# An antibody interface on an IraD/Gp25-like domain

A loop glutamate marks the binding site on the IraD/Gp25-like domain-containing protein from Spirochaetota, a site that also takes in a helix and several strands. The binder is an antibody Fv with heavy (HC) and light (LC) chains. All structures and binding effects described here are inferred by computation, not observed in experiments.

Target sequence: MRDIRVGENDLVFNYSDFASVEGKDLLVQSLVRRLMTVKGSLFYAPEFGSRLYQFIQAGIDSLVLDSVKAEIIETVESFNSVVPETVKCSVSYQVPDIITAEVSFYFYGLDDLVRLGIVIGREVSAEVL

Starting design: VH: QVQLQESGPGLVAPSQSLSITCTVSGFSLTDYAVNWVRQPPGKGLEWLGMIDVFGDTSYNSALKSRLSISKDNSKSQVFLKMNSLHTDDTARYYCAREGRGQLYYWGQGTTLTVSS VL: DIVLTQSPASLSASVGETVTITCRASGNAKNVLAWYQQKQGKSPQLLVYYSNQLADGVPSRFSGSGSGTQYSLKINSLQPDDFGSYYCQHVSRDAWTFGGGTKLEIK

In silico complex, binder last:
Amino acid sequence: MRDIRVGENDLVFNYSDFASVEGKDLLVQSLVRRLMTVKGSLFYAPEFGSRLYQFIQAGIDSLVLDSVKAEIIETVESFNSVVPETVKCSVSYQVPDIITAEVSFYFYGLDDLVRLGIVIGREVSAEVL
Amino acid sequence: QVQLQESGPGLVAPSQSLSITCTVSGFSLTDYAVNWVRQPPGKGLEWLGMIDVFGDTSYNSALKSRLSISKDNSKSQVFLKMNSLHTDDTARYYCAREGRGQLYYWGQGTTLTVSS
Amino acid sequence: DIVLTQSPASLSASVGETVTITCRASGNAKNVLAWYQQKQGKSPQLLVYYSNQLADGVPSRFSGSGSGTQYSLKINSLQPDDFGSYYCQHVSRDAWTFGGGTKLEIK
């Protein structure tokens, strides 16, 4: 379950309190949870999550890397707080069955570039860089 | 105090190569992408390419075969190289820092003249 | 790649008039559209980002609007300092595009 609500308005990102470092941190944590959650696993929010679990222990294949990149970008851009078209993503294999990625983007109303690291191994994990 | 400053050769003969350096201060190249833009005399702005925080590059498709962008994060420098120069490459060349899908901080530019 | 078609290419107007410059995108620009002012001999300066947000220090007589494929920059009550060139700009993830420019001359 998400800890914050993301508004549909360009300027809304949990505004009851906002323009703070803590507001940004909550948006980032919500996005991190969305990346790690299996899409469809929450009955009350079946569209929440990502399909990154499909690439767990995938063998070396350039089409897999392209598919992982597309899924990360789609998931990040699904947040109304994310500025469309500013999402950049780099994906590679670390070892035969572990995929690592780094994604960067901006939120509306915030100046700082956000960077996340993603590891797809025996599970999907994500963290702020 | 974000600053960008371009330095280049000024005058180059046709068919040779251009190398321009953008030296930045007030920010880290691991935190912000840098774009290259040129402007021929009396003409509009033309995007050339960019290098992102990961070191991945993107280029103007019409110029891609002649362009190379690289950087040295530790020296705070971004490099533009262009091969096989033509007189049509005469322009003012800018580097600019990306932010929020736009270019807020620009260098003052350096002029390249391609002439025999 | 998205192509930006900017109009008019040139424009003359008097101090105190209101002018509008348009920028048409060949596909949905998703409001990721910026406007720049360039005075002769100077680097471009950001006026508007995200279609309608004024950059810091830009006078409120400048305003941006639009969505989808149609965008506009409006300058109310032209001042002598407003003449110069104006460019719209969009970024897709892998490509940046500028409009062809509008030269604004004050009569």

Numbering is sequential along each chain, and residues without an HC or LC label belong to the target. Each mutant is built on, and compared with, the best design so far, called the reference.

Initially, LC Lys30 forms a salt bridge with the loop's Glu85, and LC Arg93 forms another with helical Glu77. LC Tyr50 rests against Val83 and Tyr108. HC Phe54 covers strand residues including Lys88, HC Arg100 pairs with Asp111, and the HC Thr30 backbone hydrogen-bonds to Arg115.

## The Val83 and Tyr108 patch

When LC Tyr50 to Gly and LC Ser92 to Asp are introduced, predicted binding declines. No reliable pose emerges, so explanations rest on the old contacts. Glycine removes the CDR-L2 ring lying against Val83 and Tyr108, while aspartate brings a negative charge near Glu85. Either could be costly.

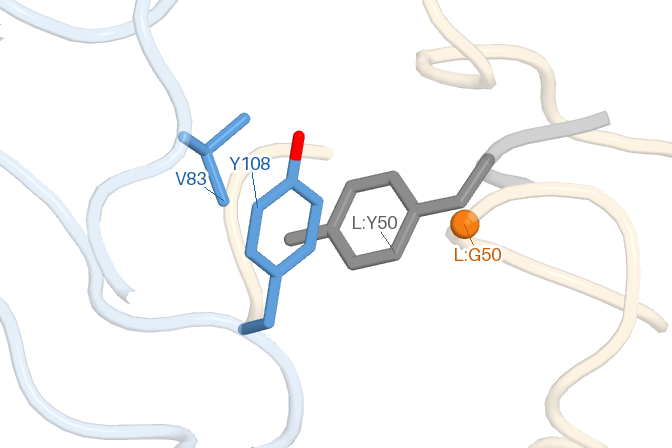
LC Tyr50 to Gly is shown beside Val83 and Tyr108, with the old side chain gray, the new one orange and target residues blue. Dashes in these pictures mark polar contacts in a single prediction; only those that persist from model to model count as bonds in the text.

HC Gly99 to Leu with LC Tyr50 to Thr greatly weakens modelled binding, and the complex cannot be placed with confidence. Threonine probably covers too little of the hydrophobic patch, although leucine also adds bulk where CDR-H3 only grazed Tyr106.

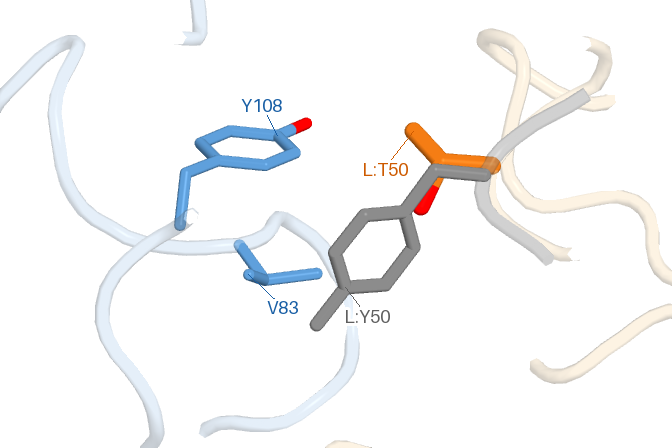
LC Tyr50 to Thr is overlaid on the earlier pose near Val83 and Tyr108.

## The helix and the strands

If the binder undergoes HC Gly101 to His, LC Lys30 to His, LC Ser92 to Asp and LC Arg93 to Leu, its complex is expected to form far less readily. The pose is unresolved. The cations that paired with Glu85 and Glu77 are both replaced and an acid is added, a likely mismatch for this acidic surface. HC His101 may also crowd Thr86.

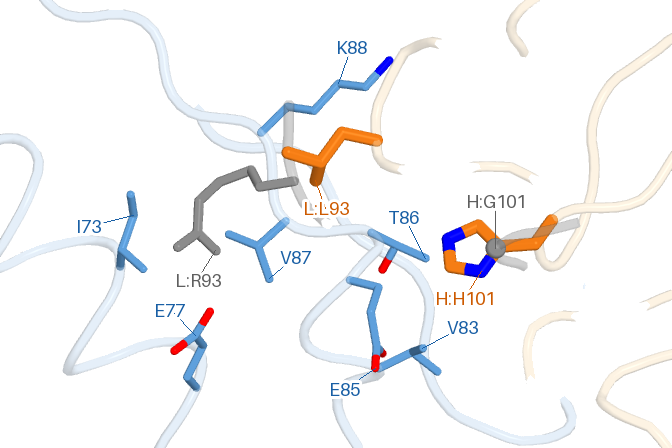
LC Arg93 to Leu and HC Gly101 to His appear with Ile73, Glu77, Glu85 and Thr86.

For HC Phe54 to Ile, HC Gly101 to Lys and LC Ser92 to Gly, the computation gives much weaker binding, without a dependable structure. The CDR-H2 phenylalanine spread across Lys88, Cys89, Ser90, Glu102 and Val103, a surface that branched isoleucine may cover poorly. The other two positions barely met the target, but their effects cannot be separated out.

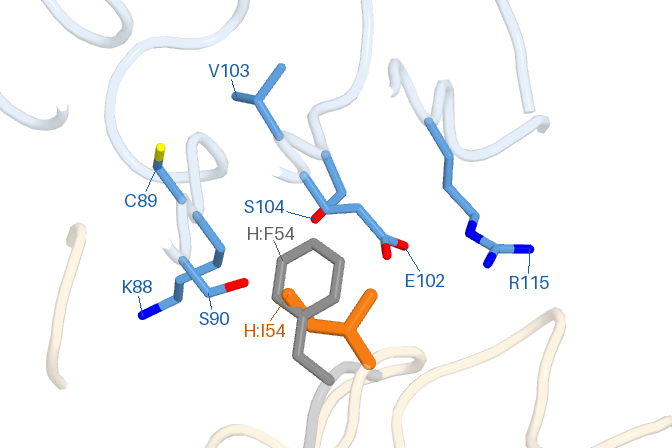
HC Phe54 to Ile is shown against Lys88, Cys89, Ser90, Glu102 and Val103.

Changing HC Asp31 to Asn and LC Arg93 to Tyr hurts predicted binding severely, leaving the arrangement uncertain. Each mutation removes a charge near an opposite one: the aspartate lay lightly against Leu113 and Arg115, and the arginine paired with Glu77. This mutant cannot show which loss matters.

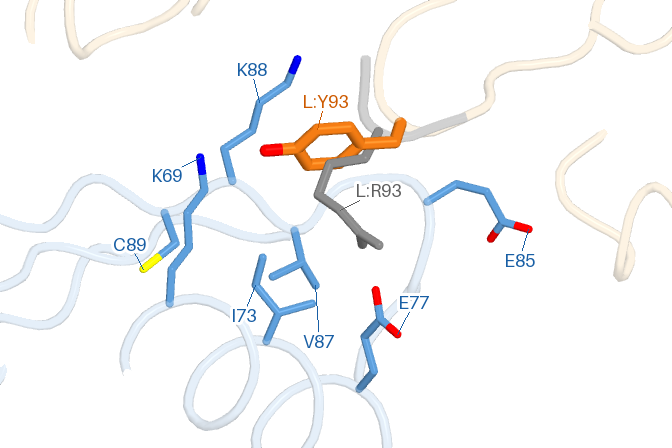
LC Arg93 to Tyr is drawn among Ile73, Glu77, Glu85 and Val87.

When HC Tyr32 to Phe, HC Asp52 to Gly, HC Phe54 to Leu and HC Arg100 to Pro are introduced, modelled binding falls and no clear pose remains. The first two residues only brushed Tyr106 and Lys88, respectively. Likelier causes are the lost ring over the strands and the proline, which cannot pair with Asp111 and constrains CDR-H3.

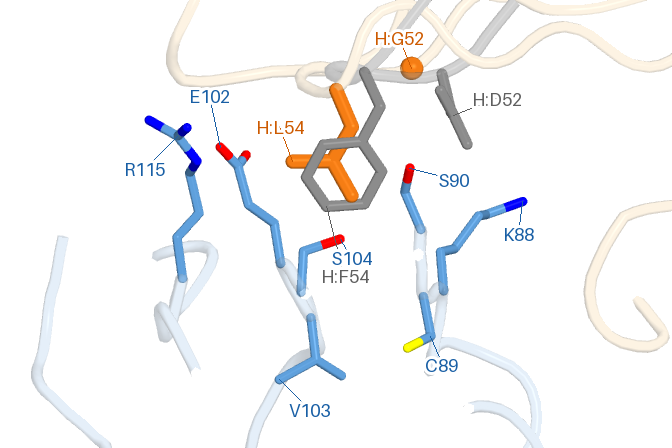
HC Phe54 to Leu and HC Asp52 to Gly appear near Lys88, Ser90, Glu102 and Val103.

## CDR-L2 and the heavy-chain loops

HC Gly99 to Leu with LC Tyr50 to Glu sharply weakens predicted binding and yields no trustworthy structure. A carboxylate is a poor chemical match for Val83 and Tyr108. However, the threonine mutant carried the same HC leucine, which could contribute to both results.

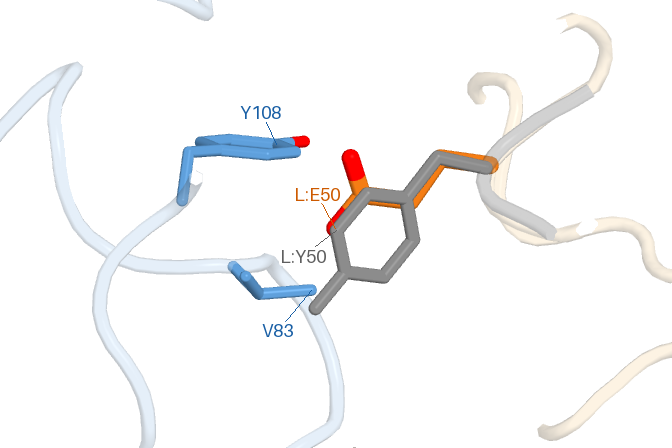
LC Tyr50 to Glu is superposed on the earlier pose beside Val83 and Tyr108.

If the binder undergoes HC Val53 to Tyr and LC Tyr50 to Leu, the complex is expected to form much less readily, again with an uncertain pose. Leucine is hydrophobic but lacks the flat ring, and the new HC tyrosine may be too large beside Ser104 and Leu113. Every replacement of LC Tyr50 so far fits a preference for the ring, though none is tested alone. The starting design remains the reference.

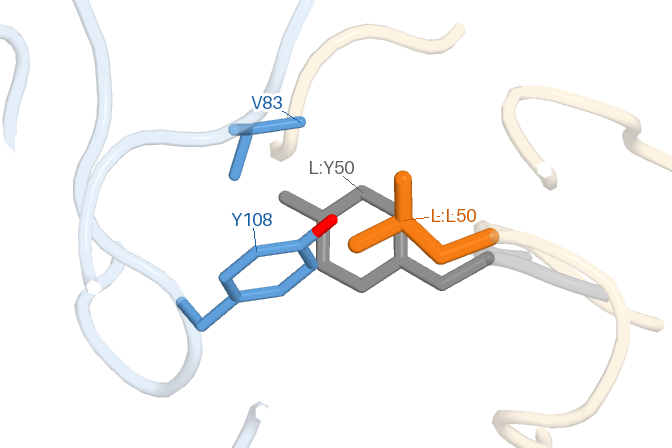
LC Tyr50 to Leu is laid onto the earlier pose with Val83 and Tyr108.

## The Glu85 loop and Lys88

For LC Ala29 to Leu, LC Ser92 to His and LC Arg93 to Tyr, the computation gives tighter binding, and this mutant becomes the reference. Histidine hydrogen-bonds to Glu85, which serine only grazed, and leucine comes just within reach of it. Tyrosine trades the Glu77 salt bridge for a hydrogen bond, keeps a backbone bond to Glu85 and extends packing from Ile73 to Glu77, Glu85 and Val87. The same tyrosine fared badly alongside HC Asn31, so either that asparagine was harmful or the tyrosine needs its new companions.

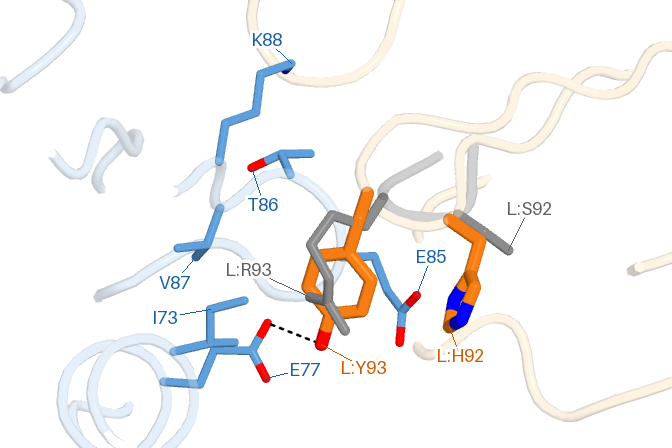
LC Arg93 to Tyr and LC Ser92 to His are shown with Ile73, Glu77, Glu85 and Val87.

Changing HC Ala33 to Asp, HC Gln102 to Ala, LC Gln53 to Lys and LC Val91 to Leu helps predicted binding, and all four are carried forward. The aspartate forms a salt bridge with Lys88, where alanine made no lasting contact, and the longer leucine packs against Thr86. The other two positions stay clear of the target. Nearby, HC Phe54 leaves Lys88 and Cys89, HC Val53 settles against Leu113 and Arg115, and HC Asp31 pairs with Arg115. The new charge pairs plausibly contribute, but no mutation is isolated.

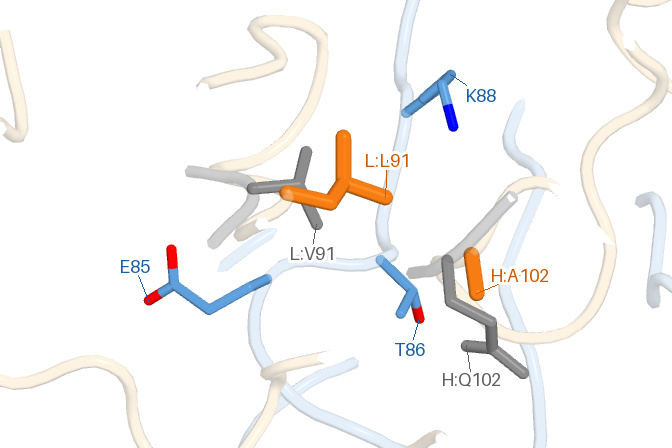
LC Val91 to Leu and HC Gln102 to Ala appear with Glu85, Thr86 and Lys88.

When HC Asp31 to Val and LC Lys30 to Tyr are introduced, modelled binding drops steeply and no convincing pose is found. The reference stands. Neither neutral replacement can sustain the original salt bridges, to Arg115 and Glu85 respectively, which suggests that at least one is important.

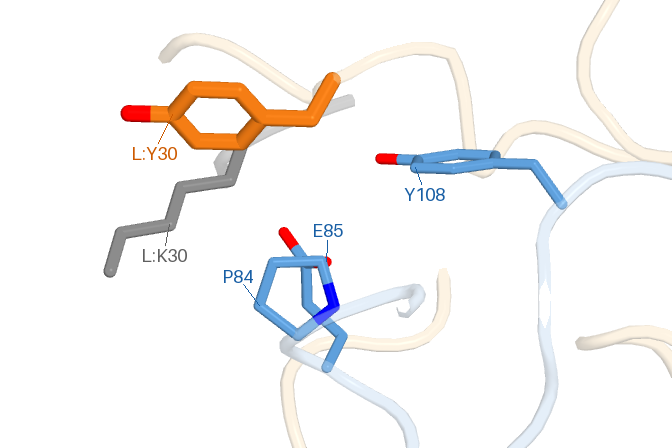
LC Lys30 to Tyr is shown near Pro84, Glu85 and Tyr108.

LC Leu29 to Gln, LC Leu91 to Phe and LC Asp94 to Pro together greatly weaken predicted binding, so none is kept. Phenylalanine packs on Glu85 as well as Thr86, while glutamine and proline give up light contacts with Glu85 and Lys88, respectively. HC Asp33 and HC Met50 stop packing against Lys88, and HC Phe54 returns to it. The larger ring or the rigid proline may disturb the fit around this lysine.

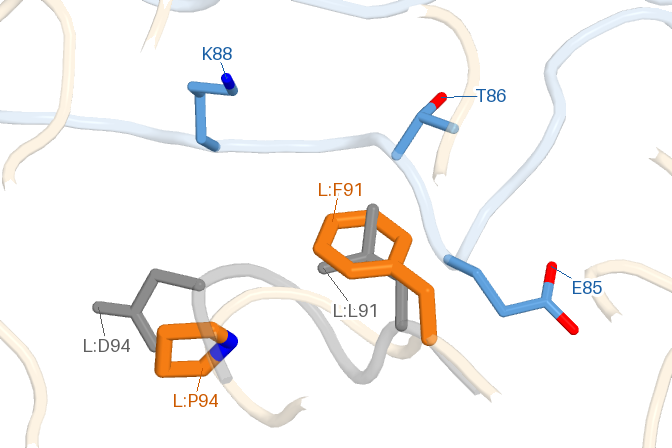
LC Leu91 to Phe and LC Asp94 to Pro are drawn beside Glu85, Thr86 and Lys88.

## CDR-H3 at Tyr106 and Asp111

If the binder undergoes HC Gly99 to Arg and LC Trp96 to Met, its complex is expected to form more readily, making this the new reference. Arginine packs against Tyr106, which glycine scarcely reached, and LC Asp94 now packs against Lys88. Neither the tryptophan nor the methionine contacts the target steadily, though an indirect effect is possible. A long cationic side chain may suit an aromatic ring near Asp111. The position evidently has room, so bulk alone is unlikely to explain the earlier HC Leu99 mutants.

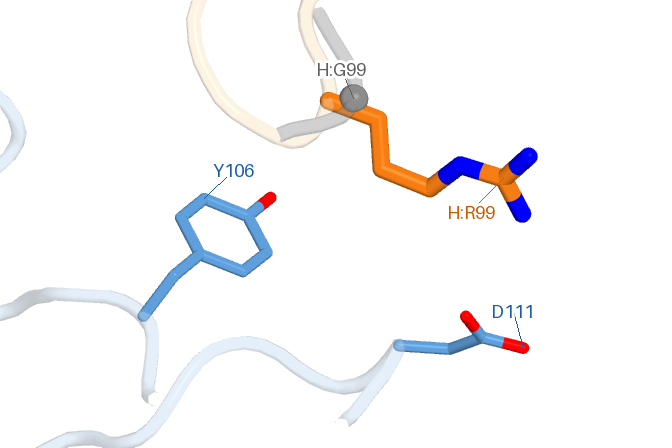
HC Gly99 to Arg is shown with Tyr106 and Asp111.

For HC Asp52 to Ser, HC Val53 to Gln, HC Arg100 to Val and LC Tyr93 to Arg, the computation gives far weaker binding, and the reference is retained. Valine still packs on Tyr106 and Asp111 and makes a backbone hydrogen bond to Tyr106, but the salt bridge is gone. Arginine regains the Glu77 salt bridge without the tyrosine's broad packing. Glutamine exchanges packing on Leu113 and Arg115 for a hydrogen bond to Ser104, serine makes no steady contact, and HC Thr30 loses its bond to Arg115. The new polar contacts apparently cannot offset these losses.

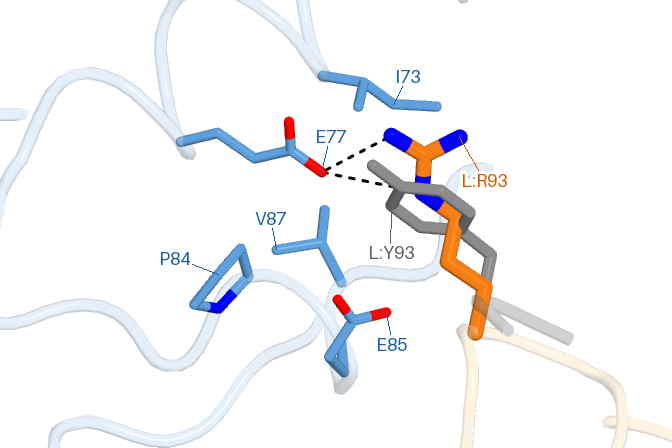
LC Tyr93 to Arg is drawn among Ile73, Glu77, Glu85 and Val87.

Changing HC Glu98 to Pro, HC Arg100 to Tyr and LC Leu91 to Trp badly hurts predicted binding and leaves the pose undetermined. The first two mutations remove salt bridges to Lys88 and Asp111, respectively. Tryptophan may also be too large beside Thr86, consistent with the earlier phenylalanine mutant.

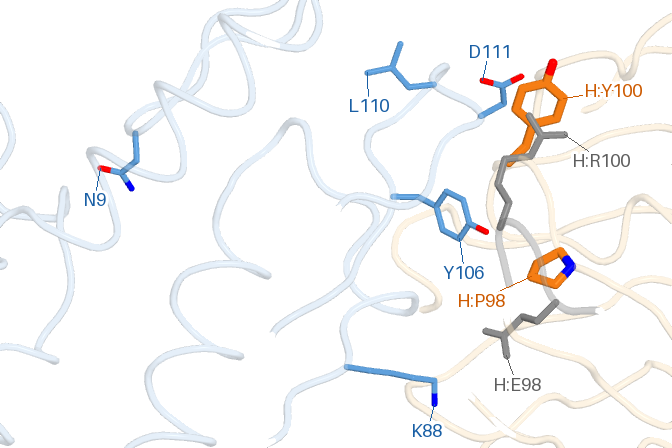
HC Arg100 to Tyr and HC Glu98 to Pro appear with Lys88, Tyr106 and Asp111.

## The interface as a whole

The best design is the mutant that adds HC Arg99 and LC Met96 to the two earlier sets of retained mutations. It has a confidently modelled interface and is predicted to bind far better than the starting design.

Best design: VH: QVQLQESGPGLVAPSQSLSITCTVSGFSLTDYDVNWVRQPPGKGLEWLGMIDVFGDTSYNSALKSRLSISKDNSKSQVFLKMNSLHTDDTARYYCARERRGALYYWGQGTTLTVSS VL: DIVLTQSPASLSASVGETVTITCRASGNLKNVLAWYQQKQGKSPQLLVYYSNKLADGVPSRFSGSGSGTQYSLKINSLQPDDFGSYYCQHLHYDAMTFGGGTKLEIK

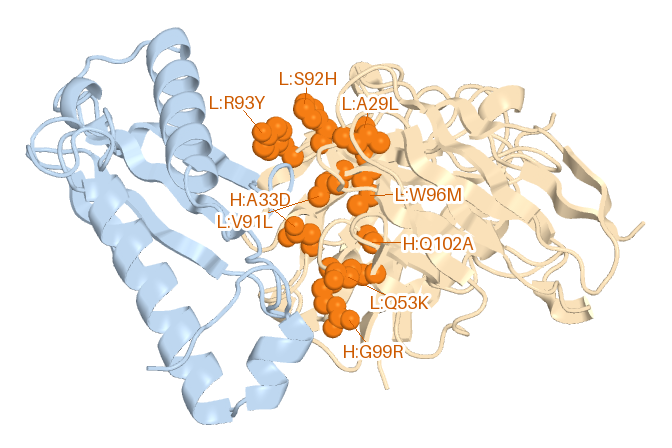
The whole complex is shown with the target pale blue, the binder pale orange and side chains that differ from the start as orange spheres.

Because mutations always come in groups, preferences at single positions remain inferences. The predictions favor complementary charges across the site: HC Asp33 and HC Glu98 for Lys88, HC Asp31 for Arg115, HC Arg100 for Asp111, and LC Lys30 for Glu85, supported by a hydrogen bond from LC His92.

They also favor aromatic rings at LC Tyr50 against Val83 and Tyr108, at LC Tyr93 between the helix and the Glu85 loop, and at HC Phe54 over the strands around Glu102, Val103 and Ser104. Aliphatic side chains suit HC Val53 beside Leu113 and LC Leu91 beside Thr86, while HC Arg99 supplies a long side chain for Tyr106.

The predictions argue against neutralizing the salt bridges to Lys88, Arg115, Asp111 and Glu85, and against replacing those three rings. They also disfavor an acid at LC position 92, an aromatic residue at LC position 91, and proline at the CDR-H3 and CDR-L3 positions tried.